# Tuning an antibody Fv against a Legionella RlpA family protein

The target was a septal ring lytic transglycosylase of the RlpA family from Legionella, possibly a single domain of the full protein. Its site spanned strands, loops and a short helical stretch, mixing exposed phenylalanines with arginines and aspartates.

Target sequence: MYAMTAAHPTLPFATRVRVKNLNNGRTILVRITDRGPFLSNRIIDLSFAAAKKLGIKGIAPVEIEVV

Starting antibody Fv: VH: QVQLQQSGSELVRPGASVKLSCKASGYTFIGSKMHWVKQRPGQGLEWIGTINPYRLYSYYDEKFKNKATLTVDTSSSTAFMQLSSLTSEDSAVYFCTRELVDDDSYLPFAYWGQGTLVTVSA VL: QAVVTQESALTTSPGETVTLTCRSSTGAVTEANFPNWVQEKPDHFFTGLIGDTTNRVPGVPARFSGSLIGHKAALTITGAQTEDESVYFCALKYDTVSVFGGGTKLTVL

Here is the predicted structure of the unmutated complex.
Amino acid sequence: MYAMTAAHPTLPFATRVRVKNLNNGRTILVRITDRGPFLSNRIIDLSFAAAKKLGIKGIAPVEIEVV
Amino acid sequence: QVQLQQSGSELVRPGASVKLSCKASGYTFIGSKMHWVKQRPGQGLEWIGTINPYRLYSYYDEKFKNKATLTVDTSSSTAFMQLSSLTSEDSAVYFCTRELVDDDSYLPFAYWGQGTLVTVSA
Amino acid sequence: QAVVTQESALTTSPGETVTLTCRSSTGAVTEANFPNWVQEKPDHFFTGLIGDTTNRVPGVPARFSGSLIGHKAALTITGAQTEDESVYFCALKYDTVSVFGGGTKLTVL
């Protein structure tokens, strides 16, 4: 099963990453398709669809794990 | 039904600028990146760049970094490309093309506009 | 800058299986290049066919399939039809940039 998309500054493209929203405990599987974020305290930029499914509006604390 | 309606053809002088539009319908505009592509007669396709209307960032091919500027107006679901300092090399058909991303798909060039012809003539 | 290379022209017949290929100047094509296939019909009519190596755009006929074969991306048309006579472009992603191949003109006789 394919995953939704996200941007990460350094992980190889097509890497699958599990993302957990620490505010609500929801998890989603994403695949790295783009670069960034490069500035700020963000560790991953979720696509619109992934952020919505994870319950994120704006910025939220997350935990990521390479699968 | 996804639709990308591009603005009409342009006849412009060298050195001028032109702003092309691509009005999107049939999907959530900020949910997908928009790509722009150039096709000159008898030549293949050149990818110009992409804009993410959700995060408001753009990436460009190096050849177009000082030529093209991509913007969006999310209230009208419209993407724009401005071409500056026009020369005869910029005469081409320009396309917008929409990325499709869902649970099991990553399709960068899924849906295409009809193209806008730009002619640069003295 | 990476160069993406396709056959310039191929000829097939109705009912035959034909495979178009897409090669990268930088090395083997992998899923990390997110191979994509696009069809151009007359009057600059472009439609997406395949992305992410194998995934059909909704509405694309099942006779179109995508794969990785011999370090290249491939588009296979199983049971070609006369309406498949078109120019087919592949695109490969390199970091934040996508590069199109030169296109393959497919003739169906």
């Amino acid at each position: 099963m394919y995953a939704m998309t996200a941007a990460h500054p350094t992980l190889p493209f097509a890497t699958r990453v599990r993302v957990k929203n620490l505010n609500n405990g929801r998890t989603i599987l994403v695949r790295i398709t783009d670069r960034g974020p490069f500035l700020s305290n963000r560790i991953i930029d979720l696509s619109f669809a992934a952020a919505k499914k994870l319950g994120i509006k704006g910025i939220a604390p997350v935990e990521i794990e390479v699968v | 039904q996804v639709q990308l309606q591009q603005s009409g053809s342009e006849l412009v002088r060298p050195g001028a600028s032109v702003k092309l539009s691509c009005k999107a319908s049939g999907y959530t505009f900020i949910g997908s990146k928009m790509h722009w592509v150039k096709q000159r007669p008898g030549q293949g396709l050149e990818w110009i760049g992409t804009i993410n209307p959700y995060r408001l960032y753009s990436y460009y091919d190096e050849k177009f970094k000082n030529k093209a500027t991509l913007t969006v107006d999310t209230s009208s679901s419209t993407a724009f490309m401005q071409l500056s300092s026009l020369t005869s090399e910029d005469s081409a058909v320009y396309f917008c093309t929409r990325e499709l991303v869902d649970d099991d798909s990553y399709l960068p060039f899924a849906y295409w506009g009809q193209g806008t012809l730009v002619t640069v003539s003295a | 800058q990476a160069v993406v290379t396709q056959e310039s022209a191929l000829t097939t017949s109705p009912g035959e299986t034909v495979t178009l290929t897409c090669r990268s100047s930088t090395g083997a094509v992998t899923e990390a290049n997110f191979p994509n296939w696009v069809q151009e019909k007359p009057d600059h009519f472009f439609t997406g066919l395949i992305g992410d190596t194998t995934n059909r755009v909704p509405g694309v006929p099942a006779r179109f399939s995508g794969s990785l074969i011999g370090h290249k991306a491939a588009l296979t048309i199983t049971g070609a039809q006369t309406e498949d006579e078109s120019v087919y472009f592949c695109a490969l992603k390199y970091d934040t940039v996508s590069v199109f191949g030169g296109g393959t003109k497919l003739t169906v006789l």

All structures and binding effects here were model predictions, and experiments might show otherwise. Antibody residues carry H: or L: for the heavy or light chain and are numbered sequentially along each; unprefixed residues belong to the target. Each trial was compared with the parent sequence, meaning the best design up to that point.

## Trial 1: H:tyrosine 54 to asparagine

In CDR-H2, H:Tyr54 lay against Ser47 and the helical Phe48. Swapping it for asparagine was predicted to be harmless. The small amide only grazed Phe48, but H:Thr28 and H:Ile30 also covered that ring, which may have made the tyrosine dispensable.

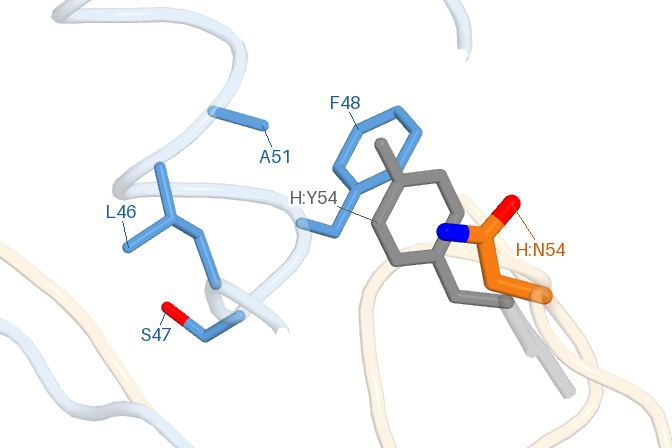
H:tyrosine 54 to asparagine is shown with the old side chain in gray, the new one in orange, and target residues Leu46, Ser47, Phe48 and Ala51 in blue. Here and below, any dashes link polar atoms that lie close in one sampled model; the description keeps to bonds found in a majority of the models.

## Trial 2: H:tyrosine 54 to phenylalanine

This swap removed only the hydroxyl from the ring that met Ser47 and Phe48. Computed binding stayed about level. Phenylalanine kept both contacts, so the hydroxyl apparently added little.

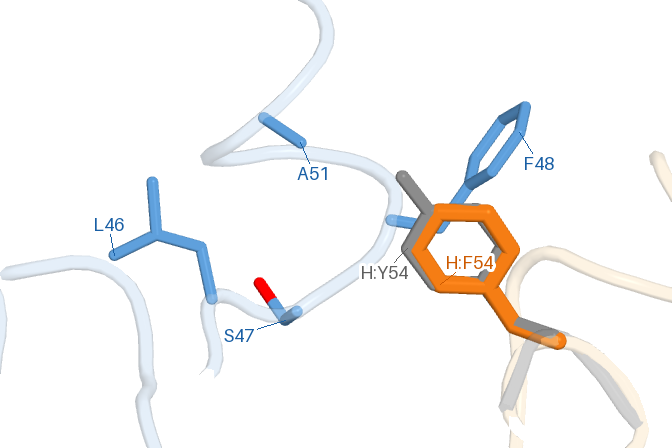
H:tyrosine 54 to phenylalanine is shown near Leu46, Ser47, Phe48 and Ala51.

## Trial 3: H:serine 105 to proline

H:Ser105, in CDR-H3, had no lasting contact with the target. With proline there, computed binding went up, and the variant became the parent sequence.

The proline rested on Tyr2. Elsewhere, H:Asp102 gained a hydrogen bond to Ser47 and packing on Ala49, while L:Glu31 formed a salt bridge with Arg31. Proline restricts the backbone and may have favored a loop shape that fitted the site.

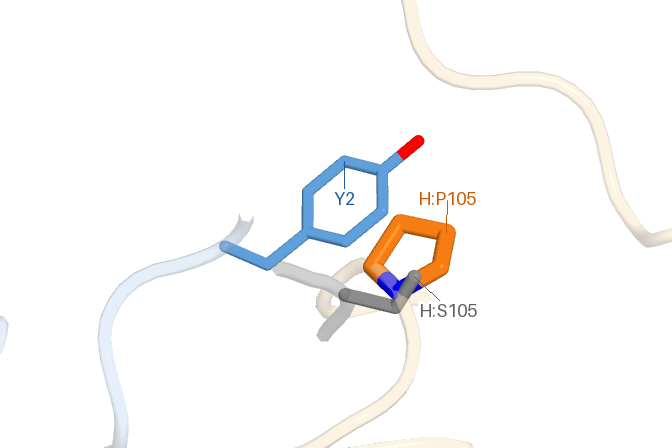
H:serine 105 to proline is shown beside Tyr2.

## Trial 4: H:tyrosine 106 to phenylalanine

The neighboring H:Tyr106 packed against Thr33. Removing its hydroxyl was predicted to be harmless. Phenylalanine sat on Thr33 too, suggesting that the ring was the useful part.

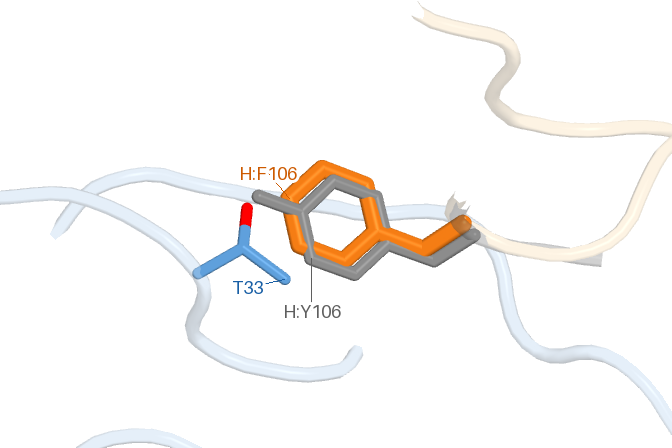
H:tyrosine 106 to phenylalanine is shown beside Thr33.

## Trial 5: L:valine 97 to isoleucine

L:Val97, in CDR-L3, did not steadily touch the target. Lengthening it to isoleucine left computed binding essentially unchanged. The extra carbon found no target partner either.

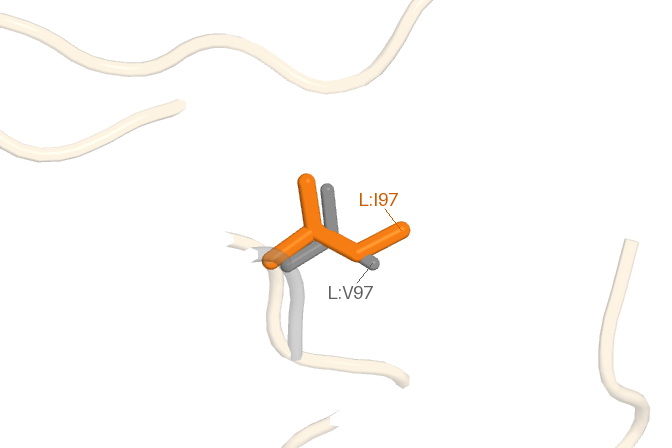
L:valine 97 to isoleucine is shown, with no target residue close enough to draw.

## Trial 6: H:proline 105 to leucine

Leucine replaced the proline resting on Tyr2. The swap was predicted to be harmless, and the parent sequence kept proline.

Leucine made no stable contact, and the interactions that had arrived with proline disappeared. Instead, H:Asp103 and H:Asp104 packed on Tyr2, and H:Asp103 paired with Lys53. The loop seemed to have more than one workable arrangement, so proline's rigidity was not the only way to improve on serine.

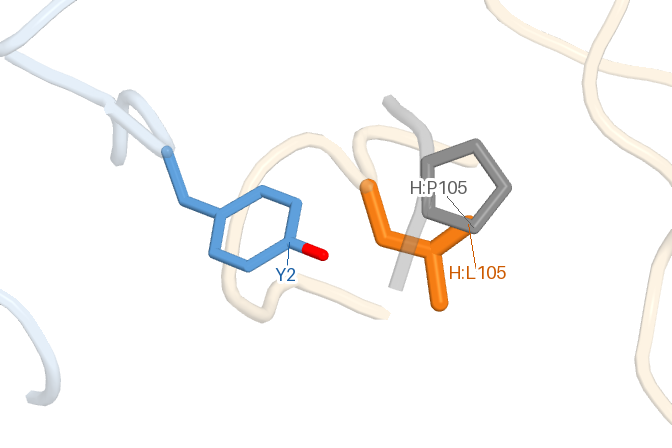
H:proline 105 to leucine is shown beside Tyr2.

## Trial 7: H:aspartate 102 to tryptophan

H:Asp102 of CDR-H3 nestled against Met4 and Ala49, hydrogen bonding to Ser47 and the Thr5 backbone. Tryptophan sent computed binding sharply down. No reliable pose emerged, so the explanation remained tentative: a bulky indole probably could neither fit this niche nor accept the carboxylate's hydrogen bonds.

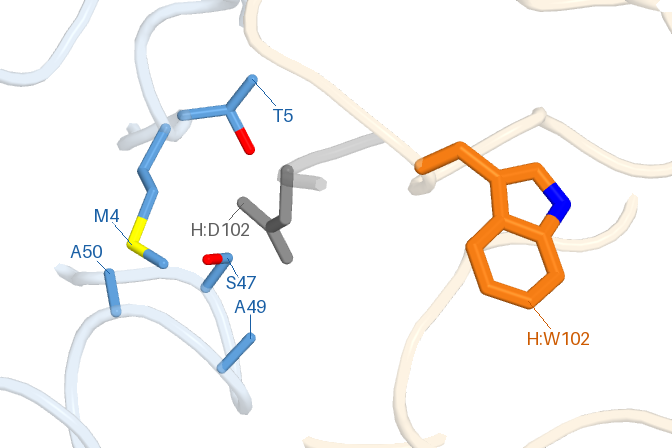
H:aspartate 102 to tryptophan is overlaid on the earlier design's pose, with Met4, Thr5, Ser47, Ala49 and Ala50.

## Trial 8: L:aspartate 95 to isoleucine

In CDR-L3, L:Asp95 formed a salt bridge with Arg35 on a target loop. Isoleucine was predicted to be harmful. It merely brushed Phe13 and Arg35, and although H:Tyr106 gained packing on Thr5, that apparently did not repay the lost charge pair.

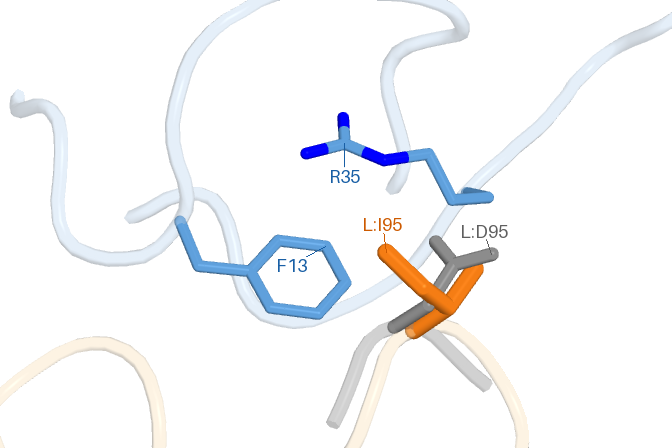
L:aspartate 95 to isoleucine is shown with Phe13 and Arg35.

## Trial 9: H:arginine 55 to isoleucine

H:Arg55 of CDR-H2 lay on Asp45 and hydrogen bonded to the Leu46 backbone, but also sat near the like-charged Arg42. Computed binding went down with isoleucine.

Packing on Asp45 survived, but the backbone bond vanished, as did the bond from H:Tyr57 to Asp34. Losing these likely outweighed any relief from charge repulsion.

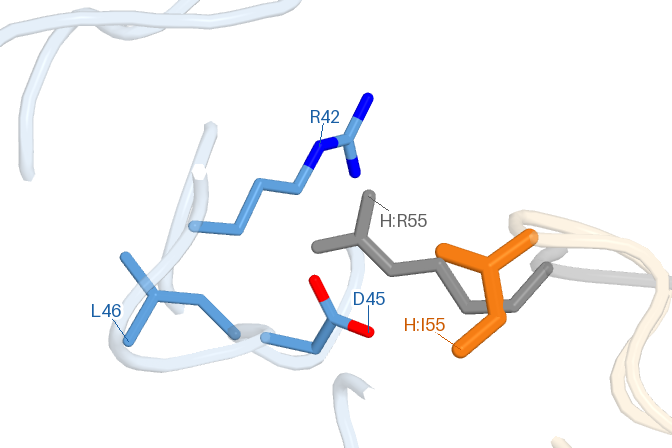
H:arginine 55 to isoleucine is shown with Arg42, Asp45 and Leu46.

## Trial 10: H:aspartate 103 to proline

H:Asp103, in CDR-H3, only skimmed Tyr2 and Met4. Proline was predicted to be helpful and was carried into the parent sequence.

It scarcely touched Tyr2 itself, but adjacent H:Asp102 gained a further hydrogen bond to Thr5, while L:Glu31 lost its bridge to Arg31. The benefit was probably indirect, with a stiffer backbone holding H:Asp102 in place.

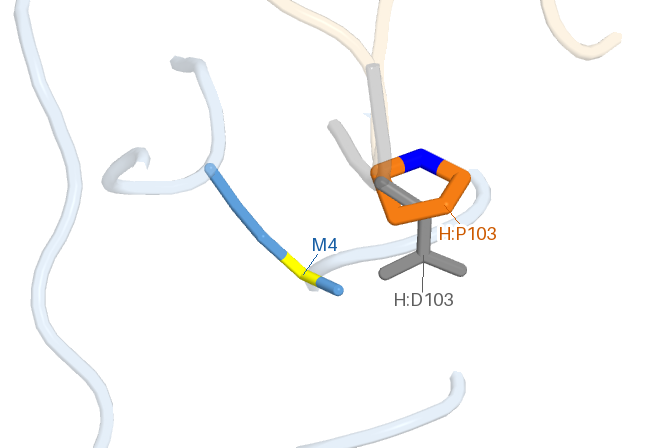
H:aspartate 103 to proline is shown near Met4.

## Trial 11: H:tyrosine 59 to glutamine

H:Tyr59 of CDR-H2 hydrogen bonded to the Arg35 backbone and packed against Phe38. The swap to glutamine lowered computed binding. Glutamine bonded to Asp34 instead, apparently a poor trade for a side chain that supplied both aromatic packing and a well-placed hydroxyl.

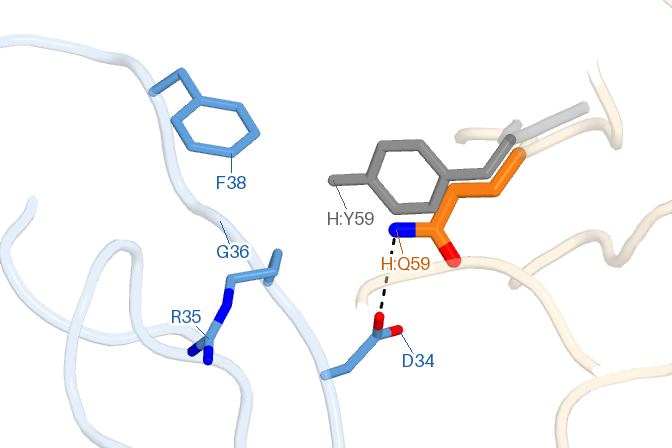
H:tyrosine 59 to glutamine is shown with Asp34, Arg35, Gly36 and Phe38.

## Trial 12: L:phenylalanine 34 to threonine

From CDR-L1, L:Phe34 covered Phe13, Ala14 and Thr33. Threonine was predicted to be very harmful. The complex could not be placed with confidence, leaving the new contacts unknown. Most likely the short side chain could not fill the ring's place on this largely nonpolar patch.

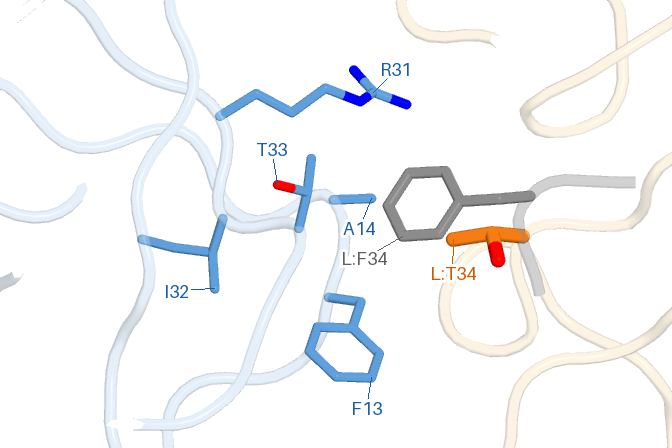
L:phenylalanine 34 to threonine is shown with Phe13, Ala14, Arg31, Ile32 and Thr33.

## Trial 13: L:aspartate 52 to leucine

L:Asp52, in CDR-L2, formed a salt bridge with Arg31 on a target strand. With leucine, computed binding went down steeply.

Leucine made no lasting contact, and over in the heavy chain H:Asp102 lost its packing on Met4 and its hydrogen bonds to Thr5. The charge pair may therefore have helped to orient the whole Fv.

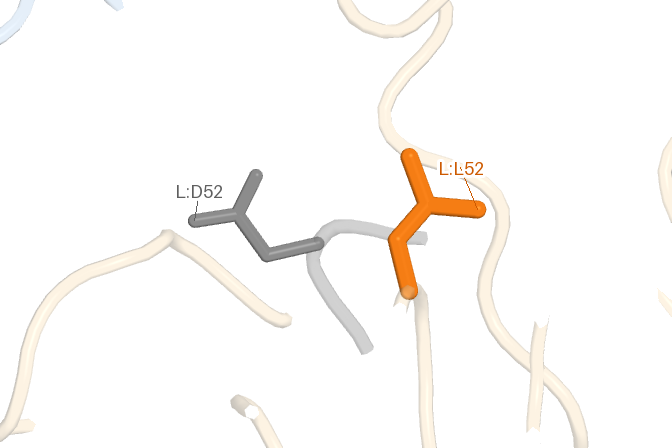
L:aspartate 52 to leucine is shown with the old binder overlaid on the new pose and no target residue close enough to draw.

## Trial 14: H:arginine 55 to tyrosine

In this parent sequence, H:Arg55 packed and formed a salt bridge with Asp45, bonded to the Leu46 backbone, and remained near Arg42. Tyrosine raised computed binding and was kept.

The ring lay against Asp45 and Leu46 and preserved the backbone hydrogen bond, though the salt bridge was gone and H:Tyr54 lost touch with Ser47. Isoleucine had also removed the positive charge, so tyrosine's advantage probably came from doing so while keeping that bond and broadening the packing.

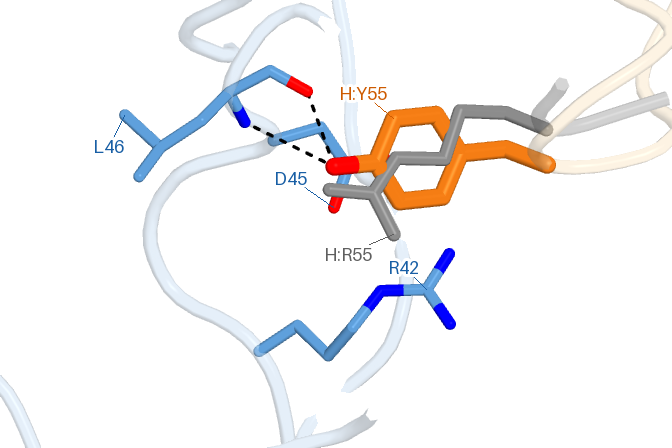
H:arginine 55 to tyrosine is shown with Arg42, Asp45 and Leu46.

## Trial 15: H:tyrosine 106 to lysine

Lysine replaced the CDR-H3 ring that rested on Thr33. This swap was predicted to be strongly harmful.

Lysine still touched Thr33 and even formed a salt bridge with Asp34. However, H:Glu99 now sat near the like-charged Asp34, and hydrogen bonds were lost from H:Tyr57 to Asp34 and from L:Lys93 to the Thr33 backbone. Since phenylalanine had been tolerated, the likely trouble was trading a ring for a flexible charge that disturbed an existing polar network.

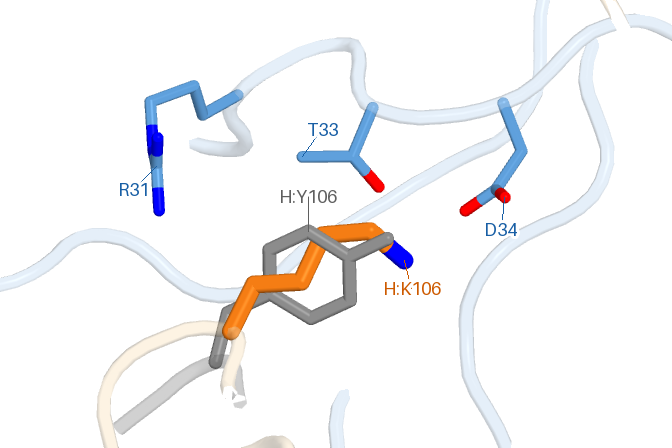
H:tyrosine 106 to lysine is shown with Arg31, Thr33 and Asp34.

## Trial 16: H:proline 103 to tryptophan

H:Pro103 made only glancing contact with Met4 and Ala49. Computed binding went far down when tryptophan took its place.

The indole packed on Tyr2, H:Asp104 gained packing and a backbone hydrogen bond with Ala3, and H:Tyr54 regained Ser47. But H:Val101 left Thr5, and H:Asp102 lost Met4 and its bond to the Thr5 backbone. The loop seemed to have shifted away from its more valuable contacts.

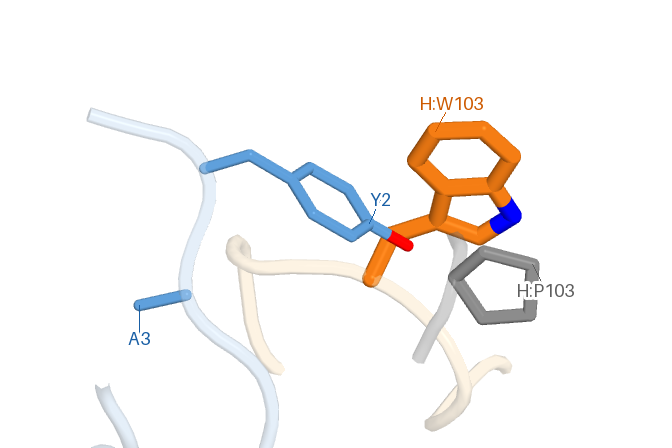
H:proline 103 to tryptophan is shown with the old binder overlaid on the new pose, alongside Tyr2 and Ala3.

## The resulting design

The best design came from trial 14 and combined H:serine 105 to proline, H:aspartate 103 to proline and H:arginine 55 to tyrosine. Its predicted binding was far better than that of the starting Fv, with a confidently modelled interface. Neither proline held a steady target contact in it, consistent with a role in shaping the loop.

Final sequence: VH: QVQLQQSGSELVRPGASVKLSCKASGYTFIGSKMHWVKQRPGQGLEWIGTINPYYLYSYYDEKFKNKATLTVDTSSSTAFMQLSSLTSEDSAVYFCTRELVDPDPYLPFAYWGQGTLVTVSA VL: QAVVTQESALTTSPGETVTLTCRSSTGAVTEANFPNWVQEKPDHFFTGLIGDTTNRVPGVPARFSGSLIGHKAALTITGAQTEDESVYFCALKYDTVSVFGGGTKLTVL

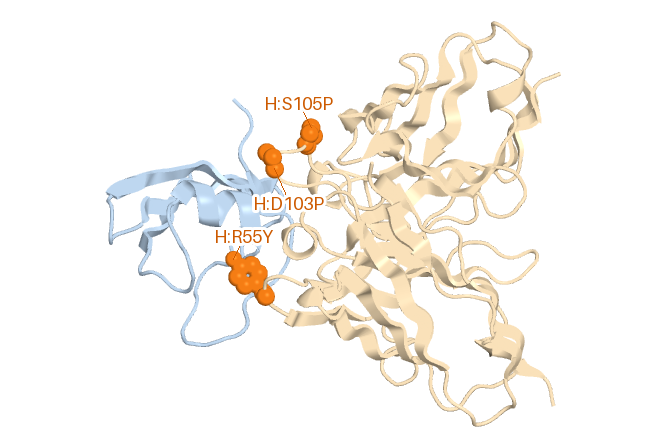
The final complex is shown with the target in pale blue, the binder in pale orange, and side chains that differ from the start as orange spheres.

## What this target wanted from a binder

The predictions favored aspartates at L:52 and L:95, facing Arg31 and Arg35, and another at H:102, hydrogen bonding to Thr5 and Ser47. They favored aromatic rings at L:34 over Phe13 and at H:106 over Thr33. Tyrosine suited H:55 and H:59, where packing came together with a hydrogen bond to the target backbone.

In CDR-H3, proline was preferred at H:103, while proline or leucine served at H:105. H:54 and L:97 tolerated the swaps tried, without predicted gain.

The models argued against replacing those key aspartates with hydrophobic residues, shrinking the rings at L:34 or H:59, putting tryptophan at H:102 or H:103, and adding a lysine at H:106 beside Asp34. New contacts brought no predicted benefit when they came at the cost of the polar network around Asp34 or the hold on Thr5.